Round by round with a nanobody against an archaeal transcription regulator

A phenylalanine in a loop offers its aromatic ring to the binder, and just before it a short helix ends in small residues with an acidic one among them. Greasy ring, small surfaces and negative charge lie side by side, so a binder must satisfy all three. The target is an Lrp/AsnC family transcriptional regulator from Halobacteriales, possibly one domain of it. The binder is a nanobody, a single antibody domain that reaches its target mainly through three loops, CDR1, CDR2 and CDR3.

Target sequence: MVRAFIMTRVETGHAEGVLAEVSGFERVTEAKVVAGDFDLVVEAEGEEVYDVLHSASNAIRGLTHVVDTKTYVCLE

Starting nanobody: QVQLQESGGGLVQPGGSLRLSCAASGSISSLDVMGWYRQPPGKQREWVATITSRGKLYYADSVKGRFAISRDNAKNTVYLQMNDLKPEDTAVYYCNAVRDSSESWGQGTQVTVSS

Structure prediction before any mutation:
């Protein structure tokens, strides 16, 4: 299992809606609204790094109200 | 990519009810989420409600207790039951659906709440 944190920046006013949407993704294990440079922190899991990048990170980036993402793959 | 079509909008008095429908061109059982957004006159689109593939429901604070989202997989349709409607609920209502990296939006249905 590979874990990752996907920092997500959303359009102003859309944190709740994006949180609800990403919370329904199969590979997402947790999501929280945060303060700082990003609006959400999303935790995801997959069998391989490829799964996390393509199935979670790219899916989140593809949502209409998501501005940007930055993915941190856990090494331990 | 699934195609989505909303229906059920109209003119209603404050305190009234409407049920919106969103028909999908394909099976909705494989979608990660479906939901409703609305765009009030002169304002940006705002989130209303979301239903996940496992049936979990989420609502914006402004509609909690008044609106109910549901889905019928056999009819490939998601619904938004809107009760106790207020003038501030006036908007074009859009449904959306997400599967993996693919997001689809409907063309919208107008809801007007006015005396």

Numbering is sequential along each chain. The structures and the verdicts on binding alike come from computed predictions of the interface, not measurements, and whether any of these designs really binds is unknown.

The phenylalanine is target F25, and the acid is target E21. In the starting model, binder D32 and V98 rest against F25, while binder V33 sits against E21 and G24. Binder W47, T50 and Y58 cover the helix around A20, and E103 and W105 reach the strip formed by L63 and T64. Each round below tries one or more substitutions on the incumbent, the best design so far.

Round 1. The substitutions are T52Y and Y58D in CDR2 and E103T in CDR3. In the incumbent, T52 touches target G24 and Y58 covers A20. E103 lies against L63 and hydrogen-bonds to T64, including its backbone, but also sits near the like-charged E21. The trio is predicted to diminish binding greatly, so the incumbent stays. The model finds no reliable placement for the new side chains. One plausible contributor is Y58D, which swaps an aromatic ring for a small charge beside an alanine, but the three changes cannot be separated.

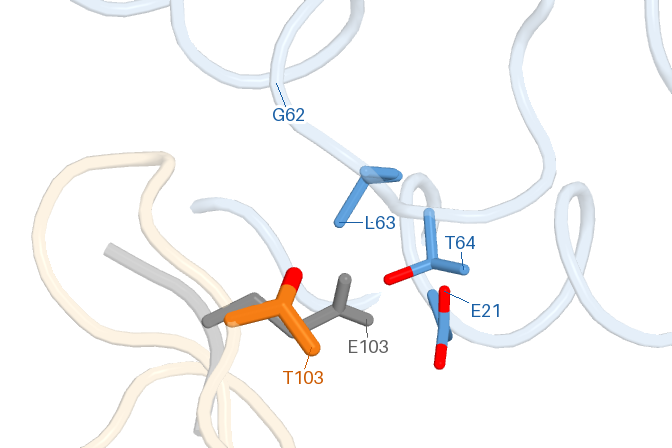
Close-up of E103T laid onto the earlier pose, with the old side chain gray, the new one orange and target residues E21, G62, L63 and T64 blue. The close-ups each come from a single predicted structure, whose polar contacts are dashed; the discussion ignores those that don't recur across predictions.

Round 2. E103L acts alone on the CDR3 residue that touches L63, hydrogen-bonds to T64 and crowds E21 with its negative charge. The modelled interaction gets much weaker, and the incumbent is retained. No dependable contacts can be read for L103. Leucine removes the like charge and could still suit L63, but it cannot make side-chain hydrogen bonds, which probably matters next to T64.

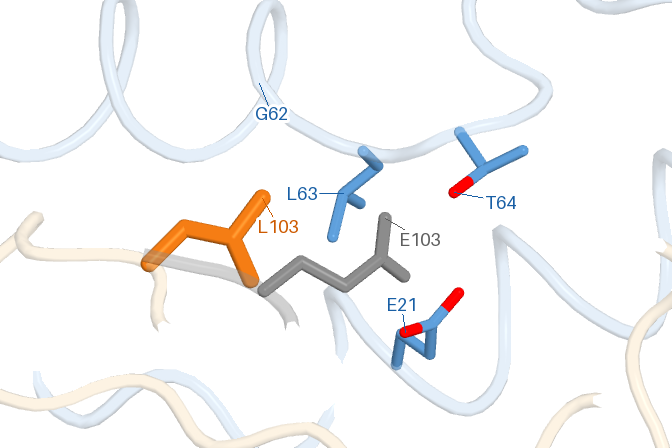
Close-up of E103L near target residues E21, G62, L63 and T64.

Round 3. V33N changes a CDR1 residue whose compact, nonpolar side chain rests against target E21 and G24. This single substitution is predicted to impair binding severely, and the incumbent remains in place. The prediction offers no trustworthy position for N33. A likely reason is that the polar amide is a poor replacement for valine's nonpolar contact in this spot.

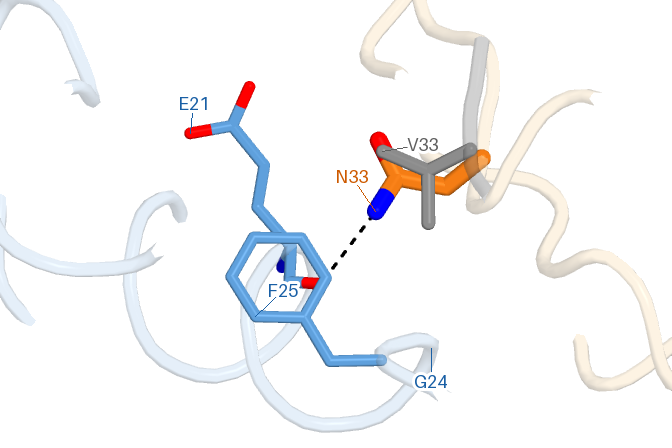
Close-up of V33N near target residues E21, G24 and F25.

Round 4. Three substitutions arrive together: Y58L in CDR2, with S101M and E103S in CDR3. Y58 covers target A20, S101 lies at the fringe of H54, N58 and A59, and E103 makes the L63 and T64 contacts described above. Binding is predicted to fall sharply, and the incumbent is not replaced. The new contacts cannot be resolved. Serine is much shorter than glutamate, so lost reach toward T64 may contribute, though the combination hides each share.

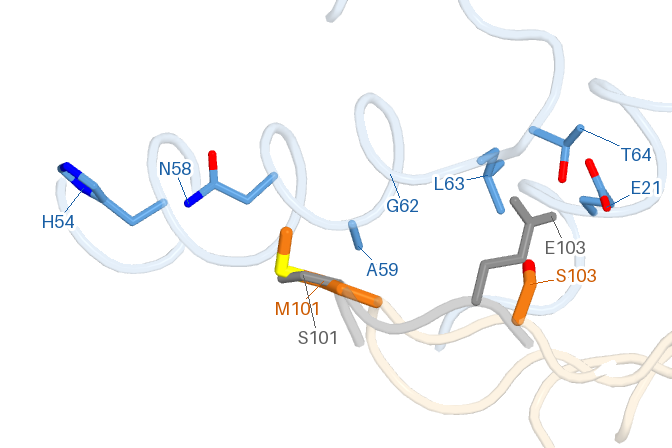
Close-up of S101M and E103S near target residues E21, H54, N58, A59, G62, L63 and T64.

Round 5. D32N in CDR1 is joined by R54S and L57I in CDR2. D32 rests against target F25, while R54 and L57 have no lasting contact with the target. Together they are predicted to leave binding about where it was, so the incumbent carries on unchanged. N32 still lies against F25, and neither S54 nor I57 gains a steady contact. Asparagine is close to aspartate in size, which may be why the F25 contact survives.

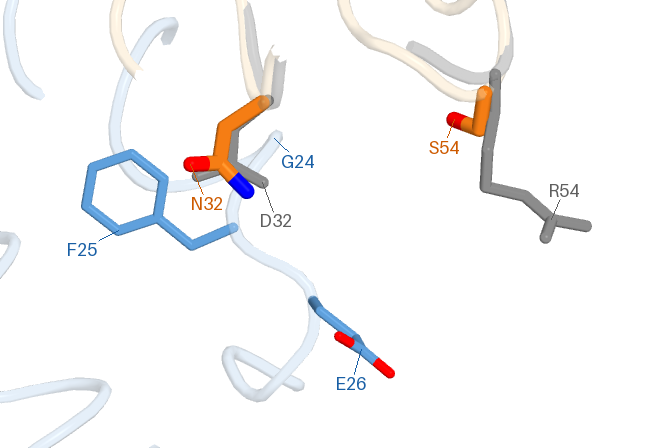
Close-up of D32N and R54S near target residues G24, F25 and E26.

Round 6. D32N returns, now with V33S beside it in CDR1 and S53R in CDR2. D32 touches target F25, V33 rests against E21 and G24, and S53 has no steady partner. The set is predicted to improve binding and becomes the new incumbent. The N32 side chain now hydrogen-bonds to the backbone of G24 while keeping F25. S33 only grazes E21, and R53 comes marginally near E26, where opposite charges could help. Elsewhere, binder Y37 gains contact with H14, and V98 with E21. Which substitution matters most is not isolated.

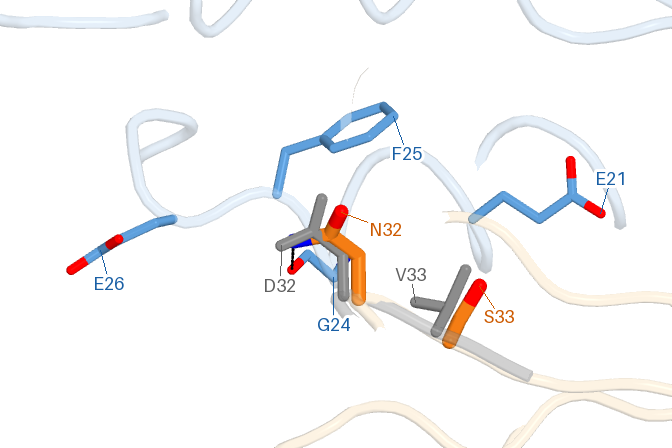
Close-up of D32N and V33S near target residues E21, G24, F25 and E26.

Round 7. S33D revisits the CDR1 position where serine lightly meets target E21. The modelled interaction becomes far weaker, and the round 6 design stays the incumbent. No reliable contacts emerge for D33. Like charges repel, so an aspartate facing E21 is a probable source of trouble.

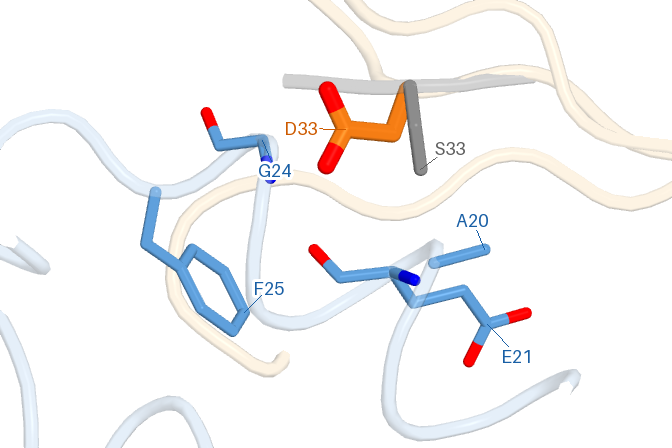
Close-up of S33D laid onto the earlier pose, near target residues A20, E21, G24 and F25.

Round 8. N32D restores the original CDR1 residue, alongside D100N and S101P in CDR3. N32 hydrogen-bonds to the backbone of target G24 and touches F25, while D100 and S101 make only fringe contacts, D100 with F25 and A59, S101 with N58, A59 and G62. The trio is predicted to diminish binding by a wide margin, leaving the incumbent as it was. The interface can no longer be placed dependably. Proline stiffens a backbone, so S101P may disturb the CDR3 loop, but this test cannot assign the loss.

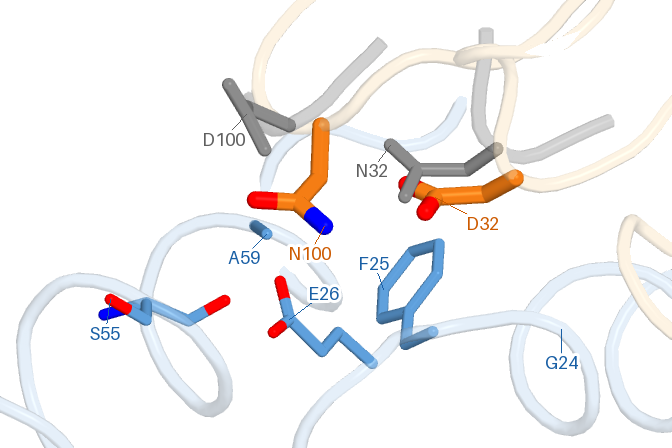
Close-up of N32D and D100N near target residues G24, F25, E26, S55 and A59.

Round 9. T50V, T52S and Y58L all fall in CDR2. T50 touches target A20, T52 touches G24, and Y58 spans A20 and S23. Binding is predicted to drop heavily, and the incumbent keeps its place. The replacements have no settled contacts in the model. Leucine lacks tyrosine's aromatic ring and hydroxyl, a possible part of the loss, but all three changes share the result.

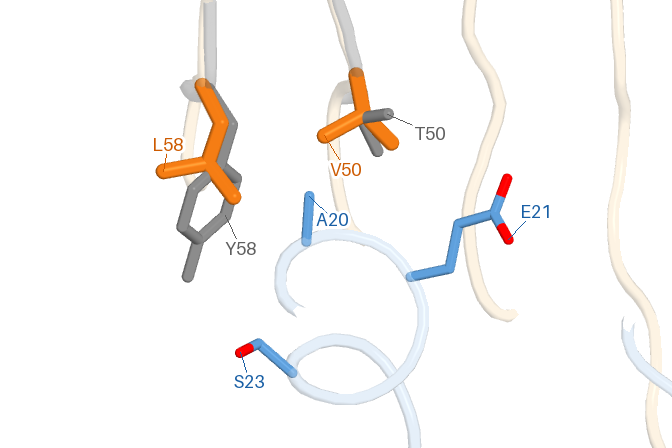
Close-up of T50V and Y58L laid onto the earlier pose, near target residues A20, E21 and S23.

Round 10. N32D is now tried alone, at the residue that hydrogen-bonds to the backbone of target G24 and rests against F25. The prediction puts binding roughly level with the incumbent, which is kept. D32 still touches G24 and F25, but the hydrogen bond is gone, along with Y37's contact with H14 and two hydrogen bonds, from Q44 to the T12 backbone and from W105 to T64. Why these losses cost so little is not clear from the contacts. The result does suggest that N32D alone does not account for round 8.

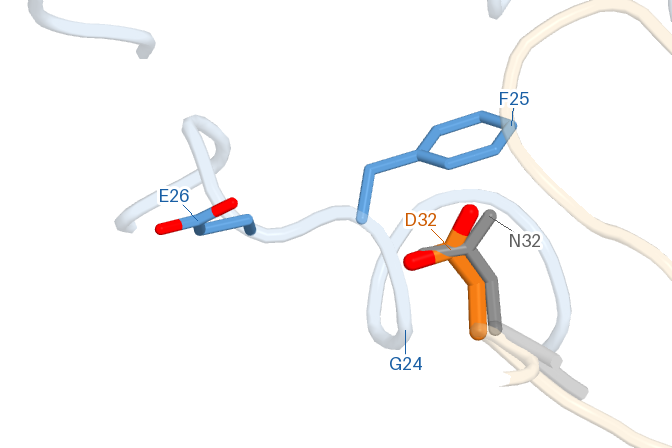
Close-up of N32D near target residues G24, F25 and E26.

Round 11. S33K puts a long, positively charged side chain where serine lightly meets target E21. The substitution is predicted to impair binding drastically, and the incumbent holds. K33 has no dependable placement. Opposite charge might have favored E21, so the likelier problem is size: lysine is far bulkier than serine.

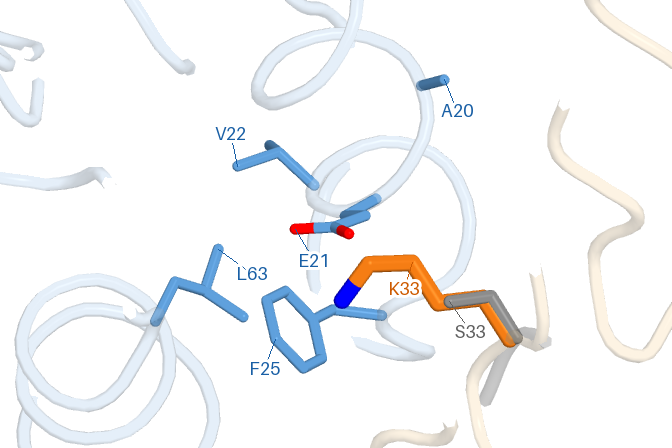
Close-up of S33K laid onto the earlier pose, near target residues A20, E21, V22, F25 and L63.

Round 12. T50L and R54S in CDR2 come with S101F in CDR3. T50 touches target A20, R54 has no steady contact, and S101 skims N58, A59 and G62. The modelled interaction weakens dramatically, and the incumbent goes forward unaltered. None of the three new residues can be placed with assurance. Both T50L and S101F add bulk, which could crowd the interface, though the test does not say which one matters.

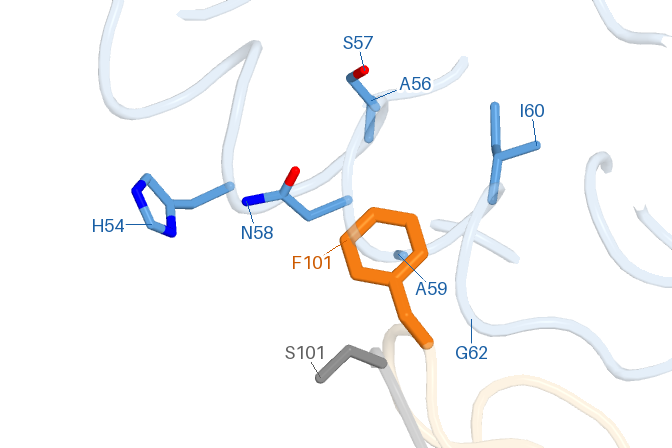
Close-up of S101F laid onto the earlier pose, near target residues H54, A56, S57, N58, A59, I60 and G62.

Round 13. D100S shortens a CDR3 side chain and removes its charge, at a position that only skirts target F25 and A59. It is predicted to weaken binding, though less drastically than many earlier changes, and the incumbent is retained. S100 keeps the same light contacts, while Q44 elsewhere loses its hydrogen bond to the T12 backbone. The local contacts do not explain the decline.

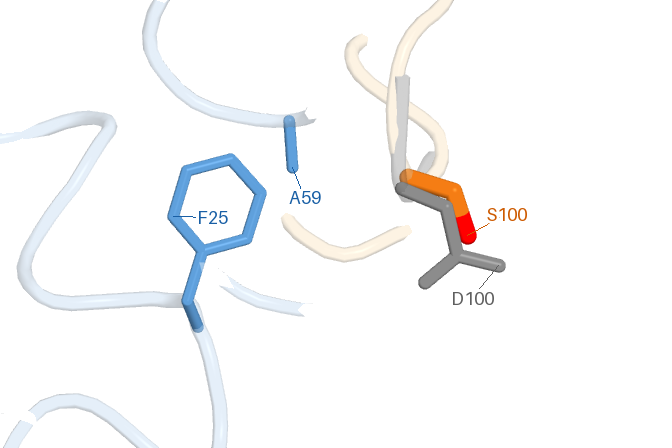
Close-up of D100S near target residues F25 and A59.

Round 14. S33N places asparagine at the CDR1 position where serine lightly meets target E21. Binding is predicted to suffer a large loss, so the incumbent is unchanged. The model cannot settle N33 against the target. Asparagine is uncharged but larger than serine, so limited room is a reasonable inference.

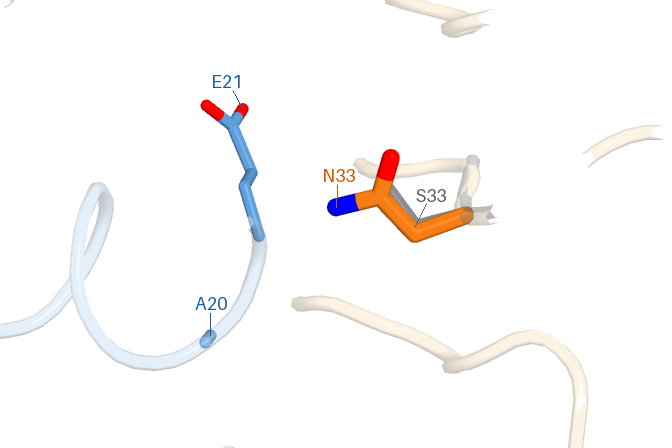
Close-up of S33N laid onto the earlier pose, near target residues A20 and E21.

Round 15. T50P alters the CDR2 residue that rests against target A20. The modelled interaction gets very much weaker, and the incumbent survives. P50 has no reliable contacts. Proline restricts the backbone and lacks threonine's hydroxyl, so a disturbed CDR2 is a plausible cause.

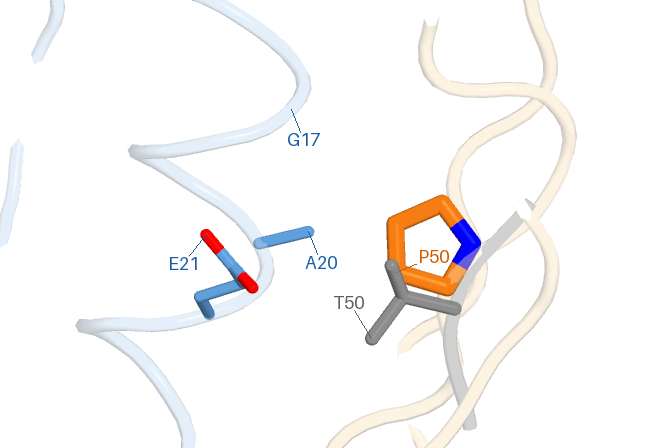
Close-up of T50P near target residues G17, A20 and E21.

Round 16. Three phenylalanines enter together: N32F in CDR1, Y58F in CDR2 and D100F in CDR3. N32 hydrogen-bonds to the G24 backbone of the target and touches F25, Y58 spans A20 and S23, and D100 sits at the edge of F25 and A59. The set is predicted to reduce binding severely, and the incumbent is not displaced. No trustworthy interface remains to read. The added aromatic bulk at 32 and 100 may be too much, despite F25 nearby, but the changes are not separated.

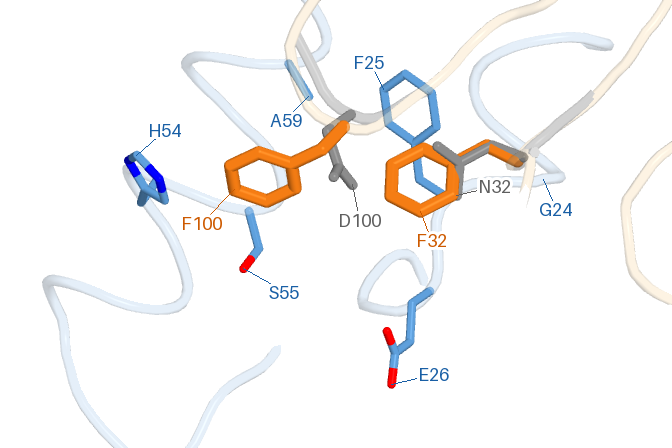
Close-up of N32F and D100F near target residues G24, F25, E26, H54, S55 and A59.

Round 17. Y58I replaces the CDR2 tyrosine that spans target A20 and S23. The result is a predicted decline in binding, plain rather than extreme, and the incumbent stays. I58 still touches A20 but no longer S23, and Y37 loses its contact with H14. Isoleucine is nonpolar enough for alanine but smaller than tyrosine, which fits the loss of reach.

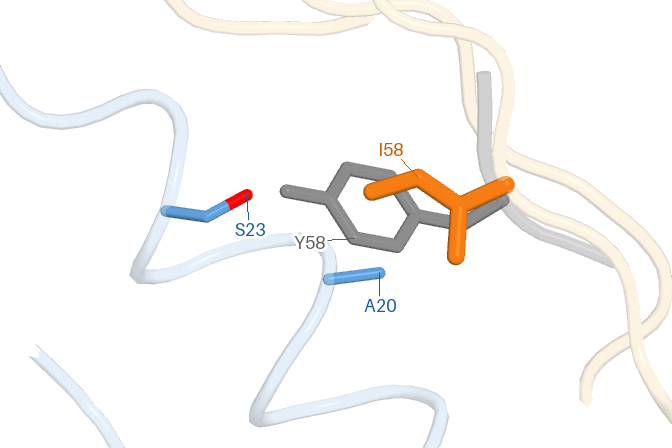
Close-up of Y58I near target residues A20 and S23.

Round 18. Y58Q tests a polar, non-aromatic side chain at the same tyrosine, against the same A20 and S23. It is predicted to impair binding strongly, and the incumbent continues. Q58 cannot be placed reliably. Glutamine has no ring and is a weaker nonpolar partner for A20, the probable drawback.

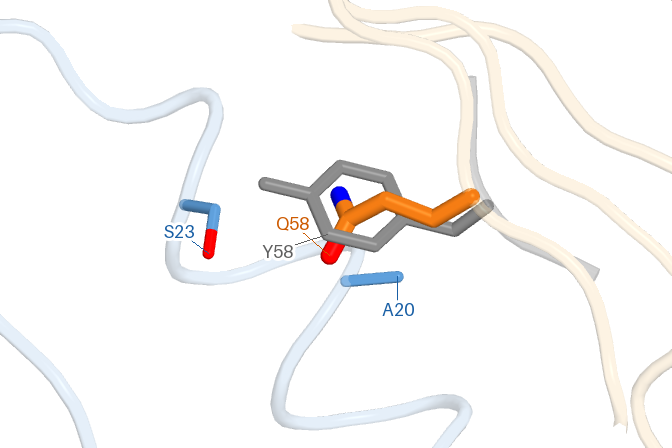
Close-up of Y58Q near target residues A20 and S23.

Round 19. E103Q returns to the CDR3 residue that touches target L63, hydrogen-bonds to T64 and its backbone, and holds a negative charge near E21. The substitution is predicted to boost binding, and this design becomes the incumbent. Q103 keeps the L63 and T64 contacts and adds a hydrogen bond to E21. In exchange, N32 loses its bond to the G24 backbone, N96 its bond to E21, and V98 its contact with E21. Glutamine is nearly the same size as glutamate but neutral, so relief from like-charge repulsion is the likely gain.

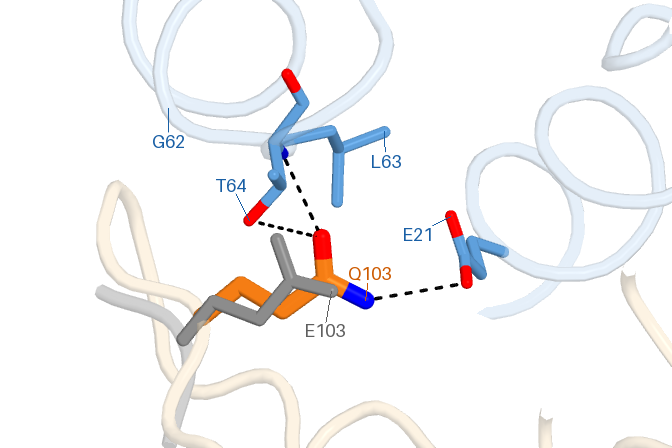
Close-up of E103Q near target residues E21, G62, L63 and T64.

The round 19 design is the overall best, and it is predicted to bind far better than the starting nanobody. It carries D32N, V33S, S53R and E103Q.

Final nanobody: QVQLQESGGGLVQPGGSLRLSCAASGSISSLNSMGWYRQPPGKQREWVATITRRGKLYYADSVKGRFAISRDNAKNTVYLQMNDLKPEDTAVYYCNAVRDSSQSWGQGTQVTVSS

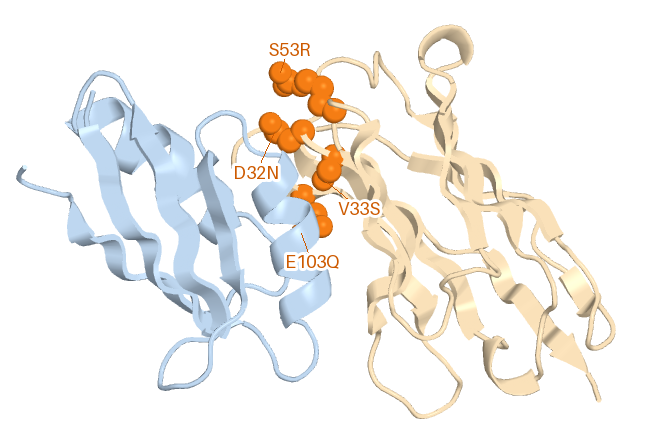
The whole final complex, with the target pale blue, the binder pale orange and the side chains that differ from the start shown as orange spheres.

What does this target want from a binder? At position 103, beside E21, L63 and T64, the predictions favor a side chain that is long, polar and neutral. Glutamine fits, glutamate is weaker, and leucine is much worse. Threonine and serine also fail, though only in company with other changes.

At position 33, near E21, they favor something small. Serine arrives within a winning set, and from there aspartate, lysine and asparagine each cause a large predicted loss, so neither charge nor extra size looks welcome. Position 32, beside F25, is more forgiving: asparagine and aspartate score about alike, and the hydrogen bond to G24 seems dispensable, since the final model lacks it.

Over A20 and S23, position 58 favors tyrosine. Isoleucine is worse and glutamine much worse, while aspartate, leucine and phenylalanine appear only in failing combinations. Threonine is favored at position 50: proline alone is very poor, and valine and leucine fail in mixed sets. Aspartate at 100 is preferred to serine for reasons the contacts leave open. The case for keeping S101 and T52 is weaker, because their replacements were never tested alone, and the benefit of R53 is likewise unproven by itself.

Framework residues Y37, Q44, R45, W47 and W105 also support the final model, touching or hydrogen-bonding to the target, but none was varied. In short, the predictions favor keeping tyrosine over the helix, a small residue by E21 and a neutral hydrogen-bonding side chain by T64, and avoiding added negative charge near E21 or bulk where the fit is close.